The target is a YgiT-type zinc finger domain protein from Pseudomonadota.

Target sequence: MQKCEICGGREFRQEEVDDVFRVGSRYVLVEHIPATVCVQCGERSFDAATAESLRKRLNEGEQRSARKVELEVFAY

Starting binder sequence: NSPLEIIIEMFEEEEEISVSMLSKAVKLYVKALKEEENPERVHEIMVDIFDRYLDRFEKRLVARMLEKLAKRVKDPETKRYIEALIEELRN

Folding the sequences together gives this model.
């Protein structure tokens, strides 16, 4: 029986989520990742197949169809 | 598995570091401080993990996550450990 590792809740929903991954010197936003989300606390988890697919795609280097955005960094 | 064991597995299984992974690790750390028998050991292991695996920007991000969590923690001992970890991350 599945139990949320954070809050102990046992009710989950399936949805798509976004996340930001570090790959070498880059940060990559991946959108629409299938996830299991705890109804009680919102903690997300990925099944083994999704995690493996993410790892492989992220380690293939820059995606040909990826778009880029710029982030400004400044010190106050 | 215990919260601390989950954290260790997260970082040792060669998973790609993500913002969600860091958020989860921080929440599990606070849970471990409250639930595990030896919070000093929990703290020491967490310092080592963050020093080994996080880059400078990730340490700053995690420190900010910890600041937010610390404001909601009522137990003084747990709060002291969180604040000590924040200090480690900023140095």

All structures and binding effects described here were predicted by computation, and none was measured in a laboratory.

## Variant 1: position 58

The edit was arginine in place of the binder's Glu58, a fourth-helix residue that packed and formed a salt bridge with target Arg22 and hydrogen-bonded to target Tyr27. The variant scored far below the starting design, which remained the running best. No reliable bound arrangement emerged, probably because the edit put one positive charge against another.

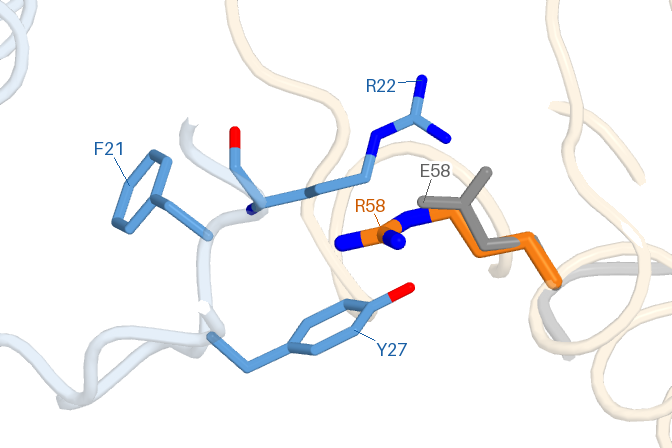
Arginine (orange) in place of Glu58 (gray), overlaid on the earlier pose, with target Phe21, Arg22 and Tyr27 in blue. Each close-up shows one of several predicted models, with close polar atoms joined by dashes; some don't hold up in repeat predictions, and the text doesn't count them.

## Variant 2: position 14

Asparagine went in place of the binder's Glu14, a loop residue that only grazed target Arg55. Predicted binding was essentially unchanged, and the edit was not kept. Asparagine brushed the same arginine, suggesting that the negative charge had contributed little.

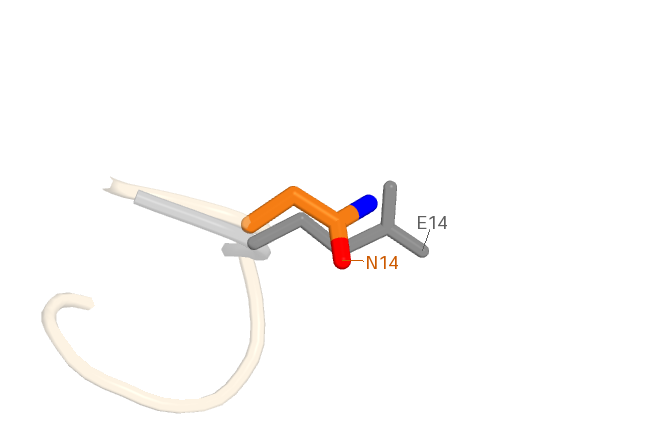
Asparagine in place of Glu14, with no target residue near enough to draw.

## Variant 3: position 14

This variant had glutamine in place of the binder's Glu14, removing the charge near target Arg55 while keeping the side chain's length. It ranked about level with the running best and was not kept. Glutamine made no lasting contact, so that faint touch appeared dispensable.

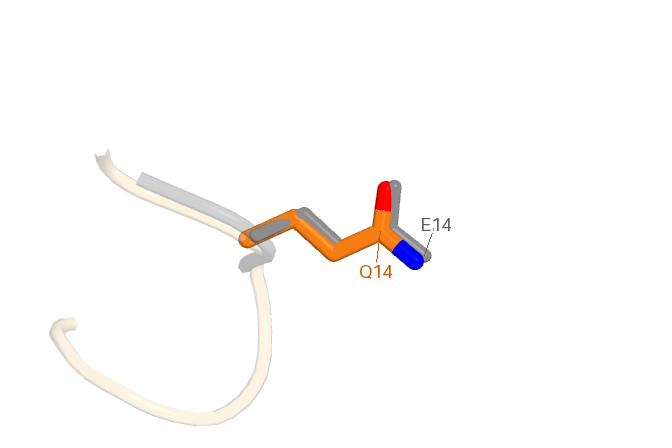
Glutamine in place of Glu14, with no target residue in drawing range.

## Variant 4: positions 19, 27 and 28

The binder's second helix received isoleucine in place of Val19, glutamate in place of Lys27 and isoleucine in place of Leu28. Val19 had packed on target Val20 and shared a backbone hydrogen bond with it. Lys27 and Leu28 had rested on target Ile6, with Lys27 also salt-bridged to target Glu43.

Predicted affinity was far lower than for the running best, and the binder could not be placed with confidence. Repulsion from target Glu43 was a plausible cause, though none of the edits was tested alone.

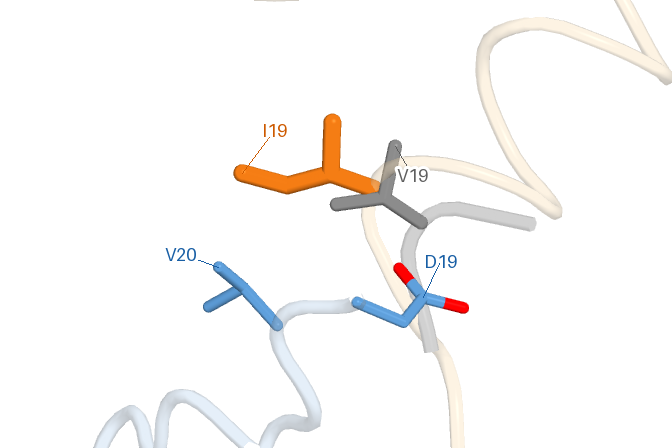
Isoleucine in place of Val19, beside target Asp19 and Val20.

## Variant 5: positions 18, 20 and 55

The binder took lysine in place of Ser18, histidine in place of Ser20 and tryptophan in place of Asp55. Both serines had hydrogen-bonded to target Asp19. Ser18 also packed on target Phe21, while Ser20 packed against and hydrogen-bonded to target Arg44. Asp55, in a loop, had a salt bridge to target Arg22 and a hydrogen bond to target Tyr27.

The variant ranked lower than the running best, and it docked differently. Tryptophan lay against target Phe21, Val23, Arg55 and Leu58 and hydrogen-bonded to the backbone of target Arg22. Lysine touched target Glu52, and histidine had no steady partner. The new hydrophobic packing apparently did not make up for the lost polar network.

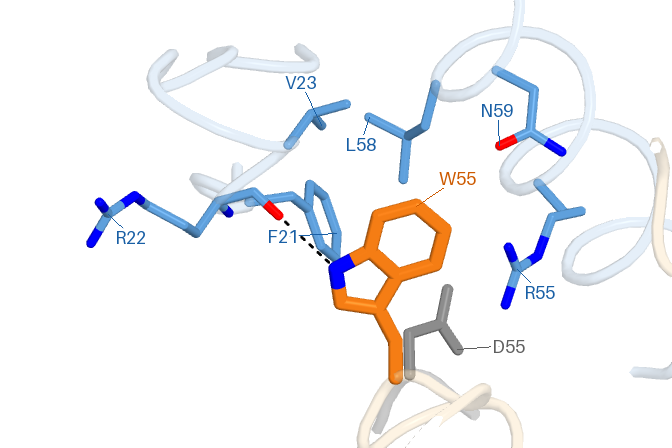
Tryptophan in place of Asp55, with the old binder overlaid on the new pose, near target Phe21, Arg22, Val23, Arg55 and Leu58.

## Variant 6: positions 6, 14 and 19

The binder edits were threonine in place of Ile6, arginine in place of Glu14 and threonine in place of Val19. The old residues had packed on target Glu5, grazed target Arg55 and packed on target Val20, respectively. Predicted binding was reduced relative to the running best.

The binder's Thr6 lost contact, and its Arg14 only skimmed target Ala51. Its Thr19 kept the backbone bond to target Val20 and added a hydrogen bond to target Asp19, but lost the packing. Giving up nonpolar contact may have been the cost, though the edits were not separated.

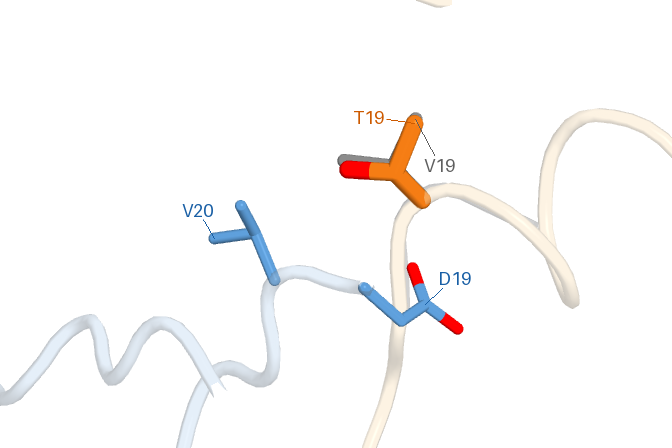
Threonine in place of Val19, next to target Asp19 and Val20.

## Variant 7: position 24

Methionine went in place of the binder's Lys24, a second-helix residue that formed a salt bridge with target Glu5 and packed on target Glu43. This variant scored far below the running best and gave no dependable complex. Methionine offers similar length without the charge, so this acidic patch likely needed a positive partner.

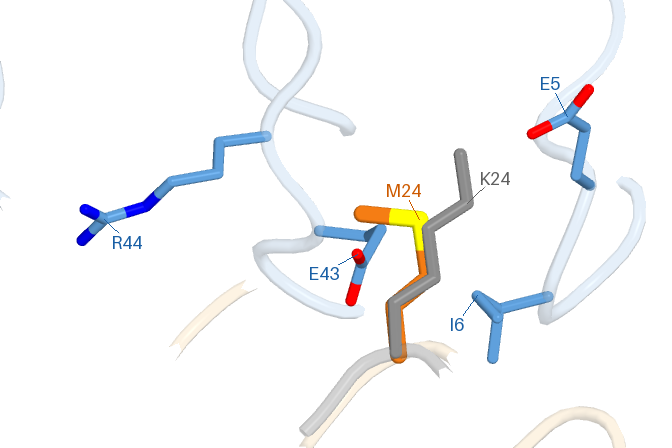
Methionine in place of Lys24, overlaid on the earlier pose, near target Glu5, Ile6, Glu43 and Arg44.

## Variant 8: positions 16, 17 and 53

This binder carried lysine in place of Glu16, leucine in place of Ile17 and lysine in place of Tyr53. Glu16 had packed on target Leu58 and hydrogen-bonded to target Asn59, while the other two bonded to target Arg22 through their backbones. Predicted affinity was lower than for the running best. All those contacts survived, so they did not explain the drop. Added positive charge near the target's arginines was one possibility.

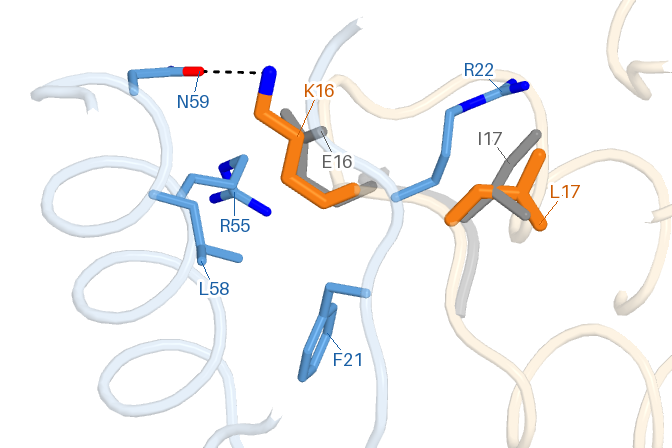
Lysine in place of Glu16 and leucine in place of Ile17, near target Phe21, Arg22, Arg55, Leu58 and Asn59.

## Variant 9: position 55

The single edit was threonine in place of the binder's Asp55, the loop residue salt-bridged to target Arg22 and hydrogen-bonded to target Tyr27. Predicted binding was improved, and this variant became the running best.

Threonine gave up both polar links and simply packed on target Arg22. The binder's Glu58 still bonded to both target residues, so a second acid may have been redundant. A compact, neutral side chain would also be easier to shield from water.

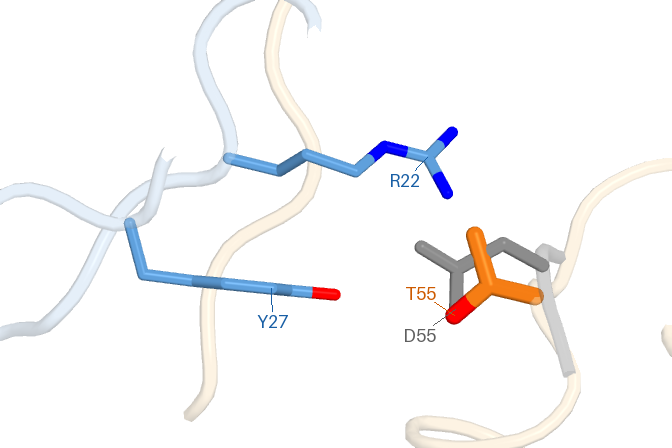
Threonine in place of Asp55, beside target Arg22 and Tyr27.

## Variant 10: positions 17, 18 and 24

With Thr55 carried forward, the binder took tyrosine in place of Ile17, glutamine in place of Ser18 and asparagine in place of Lys24. The old residues had contacted the target at the Arg22 backbone, at Asp19 and Phe21, and at Glu5 and Glu43, respectively. The variant ranked far lower than the running best, with no credible docking. Losing the lysine's charge could have sufficed, as in variant 7, though bulkier loop residues may have contributed.

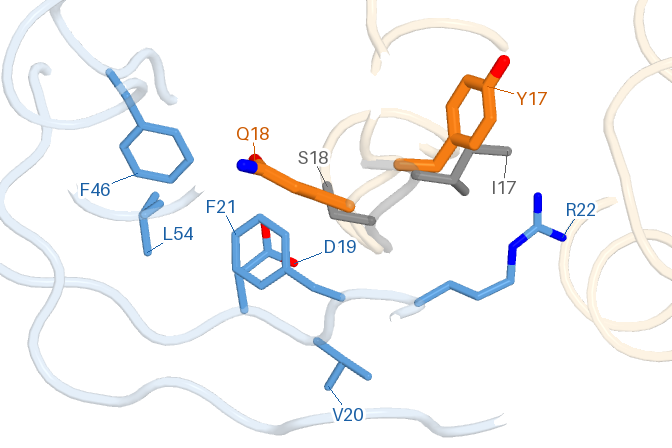
Tyrosine in place of Ile17 and glutamine in place of Ser18, overlaid on the earlier pose, near target Asp19, Val20, Phe21 and Arg22.

## Variant 11: positions 16, 31 and 58

The binder edits were glutamine in place of Glu16, arginine in place of Lys31 and aspartate in place of Glu58. In the running best, Glu16 packed on target Arg55 and bonded to target Asn59, Lys31 packed on target Ile6 and bonded to its backbone, and Glu58 engaged target Arg22 and Tyr27.

Although the edits were conservative, predicted affinity was far lower, and the binding mode was uncertain. Aspartate may have been too short to reach both partners, but it was not tested alone.

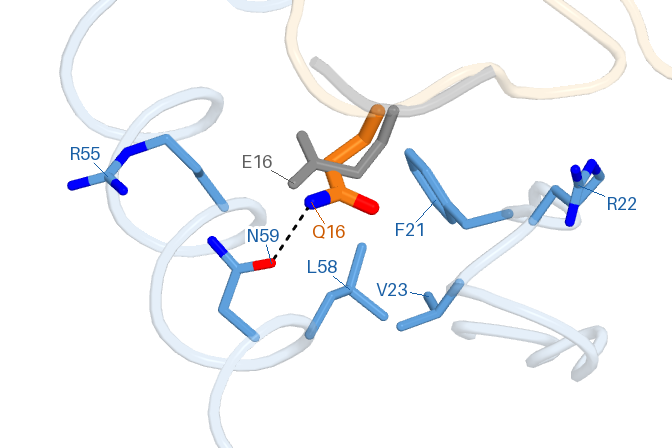
Glutamine in place of Glu16, near target Phe21, Arg55, Leu58 and Asn59.

## Variant 12: position 17

Alanine went in place of the binder's Ile17, a loop residue whose backbone paired with that of target Arg22. The variant scored below the running best. The backbone bond persisted, although the binder's Glu16 stopped packing on target Arg55. Isoleucine's branched side chain may have helped hold the loop in a strand-like shape.

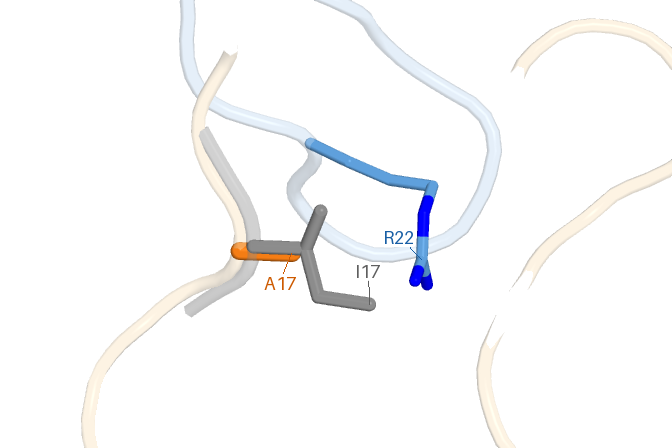
Alanine in place of Ile17, beside target Arg22.

## Variant 13: position 31

The edit was alanine in place of the binder's Lys31, which reached from the second helix to pack on target Ile6 and hydrogen-bond to its backbone. Against the running best, predicted binding was reduced. Alanine made no lasting contact, presumably because it lacked both the reach and a side-chain hydrogen-bond donor.

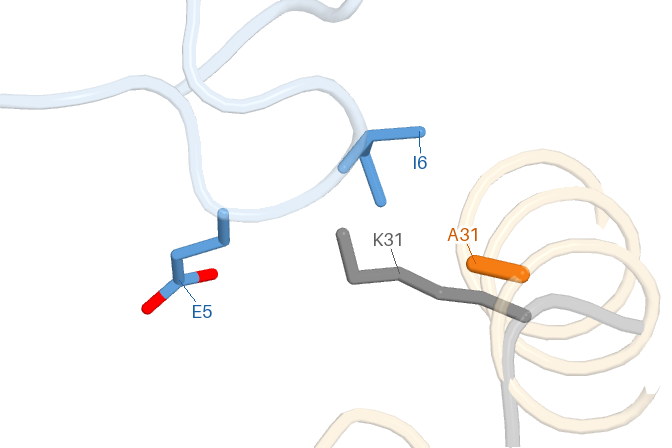
Alanine in place of Lys31, near target Glu5 and Ile6.

## Variant 14: positions 16, 20 and 31

The binder received lysine in place of Glu16, isoleucine in place of Ser20 and glutamate in place of Lys31. The old residues had touched the target at Arg55 and Asn59, at Asp19 and Arg44, and at Ile6, respectively. This combination ranked far lower than the running best and yielded no trustworthy pose. Any edit could have contributed, since isoleucine removed a bonding hydroxyl and both charge reversals put like charges near each other.

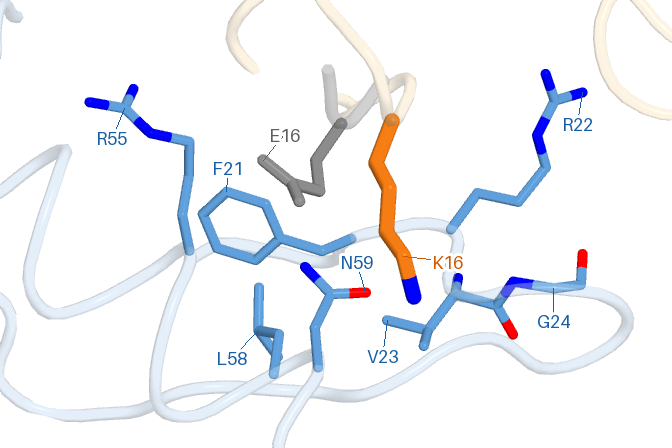
Lysine in place of Glu16, overlaid on the earlier pose, near target Phe21, Arg55, Leu58 and Asn59.

## Variant 15: position 6

This variant had threonine in place of the binder's Ile6, a first-helix residue that packed on target Glu5. It scored about the same as the running best and was not kept. Threonine only brushed target Glu5, and the binder's Glu16 lost its packing on target Arg55, so neither contact seemed important. The drop in variant 6 therefore more likely involved its other edits.

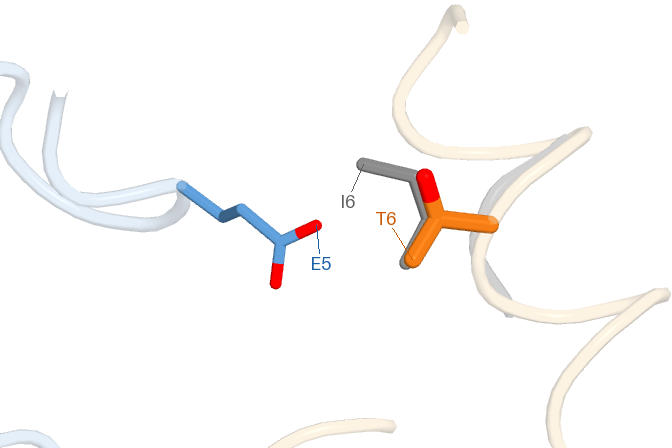
Threonine in place of Ile6, beside target Glu5.

## Variant 16: positions 16, 41 and 59

The binder took leucine in place of Glu16, glutamate in place of Arg41 and arginine in place of Lys59. Glu16 had packed on target Arg55 and hydrogen-bonded to target Asn59. The other two, in the third and fourth helices, had no steady target contact. The variant ranked higher and became the running best, carrying all three edits forward.

Leucine gave up the hydrogen bond but packed on target Phe21, Leu54 and Arg55, a largely nonpolar surface suited to it. The other new residues still made no steady contact. That made leucine the likeliest contributor, although no variant isolated it.

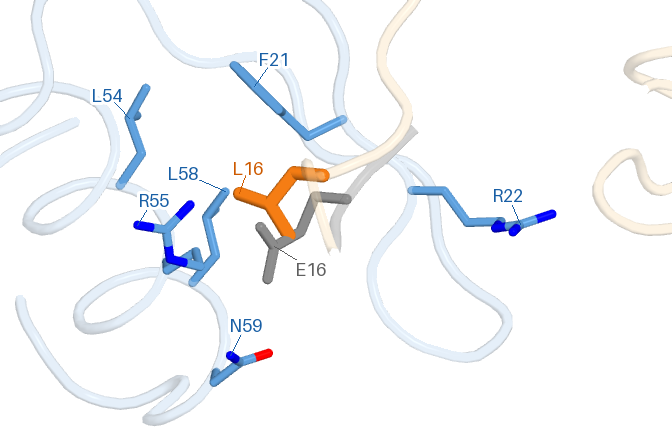
Leucine in place of Glu16, near target Phe21, Leu54, Arg55 and Asn59.

## Variant 17: positions 24, 28 and 58

The binder edits were glutamate in place of Lys24, phenylalanine in place of Leu28 and lysine in place of Glu58. Lys24 and Glu58 had formed salt bridges with target Glu5 and Arg22, respectively, and Leu28 had packed on target Ile6. Predicted affinity was far lower than for the running best, and no convincing complex formed. Both salt bridges had probably turned into repulsions, obscuring any effect of phenylalanine.

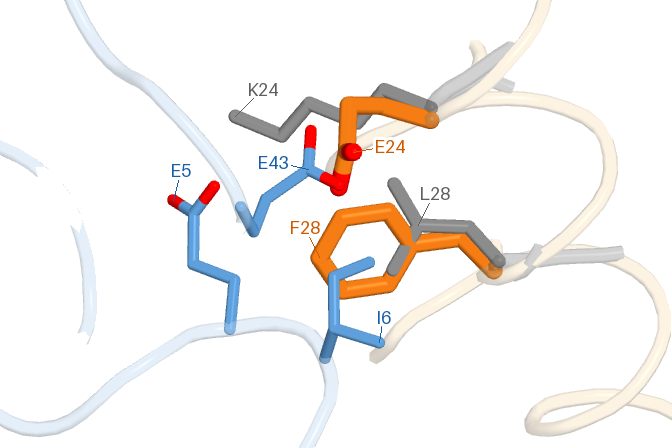
Glutamate in place of Lys24 and phenylalanine in place of Leu28, overlaid on the earlier pose, near target Glu5, Ile6 and Glu43.

## Variant 18: position 58

Serine went in place of the binder's Glu58, which packed against and bonded to both Arg22 and Tyr27 of the target. The variant scored far below the running best.

Serine held no steady contact. The binder's Thr55 gained a hydrogen bond to target Arg22, but its Tyr53 lost one, and its Leu16 stopped packing on target Leu54. Serine brought no repelling charge, so glutamate's own reach and acidity seemed to be what mattered.

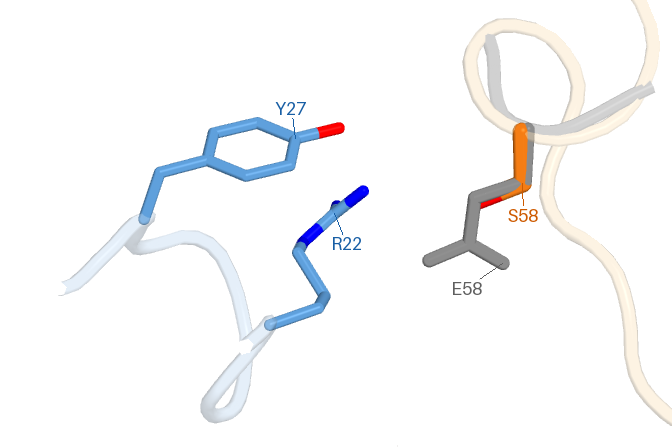
Serine in place of Glu58, near target Arg22 and Tyr27.

## Variant 19: positions 18, 20 and 24

This binder had arginine in place of Ser18, tyrosine in place of Ser20 and serine in place of Lys24. The original serines had bonded to target Asp19 and packed on target Phe21 and Arg44, respectively, while the lysine had paired with target Glu5. Predicted binding was greatly reduced relative to the running best, with no well-defined pose. Crowding around target Asp19 was possible, but losing the lysine could have been enough.

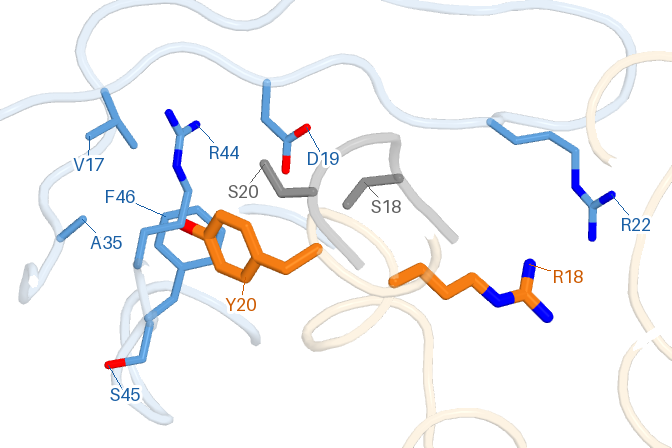
Arginine in place of Ser18 and tyrosine in place of Ser20, overlaid on the earlier pose, near target Asp19, Arg22, Arg44 and Phe46.

## What the predictions favored

The overall best was variant 16, which differed from the start at Leu16, Glu41, Thr55 and Arg59. It ranked far higher than the starting design, and its interface was predicted with confidence.

Final binder sequence: NSPLEIIIEMFEEEELISVSMLSKAVKLYVKALKEEENPEEVHEIMVDIFDRYLTRFERRLVARMLEKLAKRVKDPETKRYIEALIEELRN

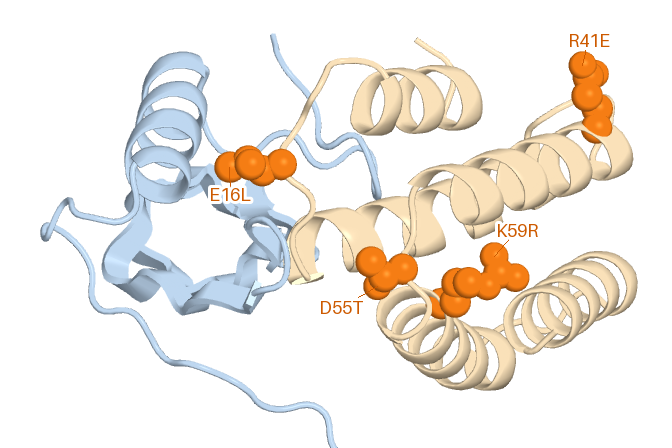
The whole final complex, with the target pale blue, the binder pale orange and the side chains that differ from the start as orange spheres.

The predictions favored a binder that paired its backbone with the target's strand at Val20 and Arg22, using Val19 and Ile17, and matched the charges on either side. The strongest evidence was for glutamate at binder position 58, facing target Arg22 and Tyr27, and lysine at position 24, facing target Glu5 and Glu43. Every variant that replaced either ranked far lower. Binder Lys31 was also preferred over alanine, apparently for its reach to the backbone of target Ile6.

Compact, neutral threonine was favored over aspartate at binder position 55. With less certainty, because they changed only alongside other edits, the preferred binder residues included leucine at 16 against target Phe21 and Leu54, small hydrogen-bonding serines at 18 and 20 beside target Asp19, and Lys27 and Leu28 over target Ile6. Binder positions 6 and 14 tolerated neutral polar replacements.

The changes to avoid, by these predictions, were removing or reversing the charge at binder position 24 or 58, trimming 17 or 31 to alanine, and probably adding bulk at 18 and 20.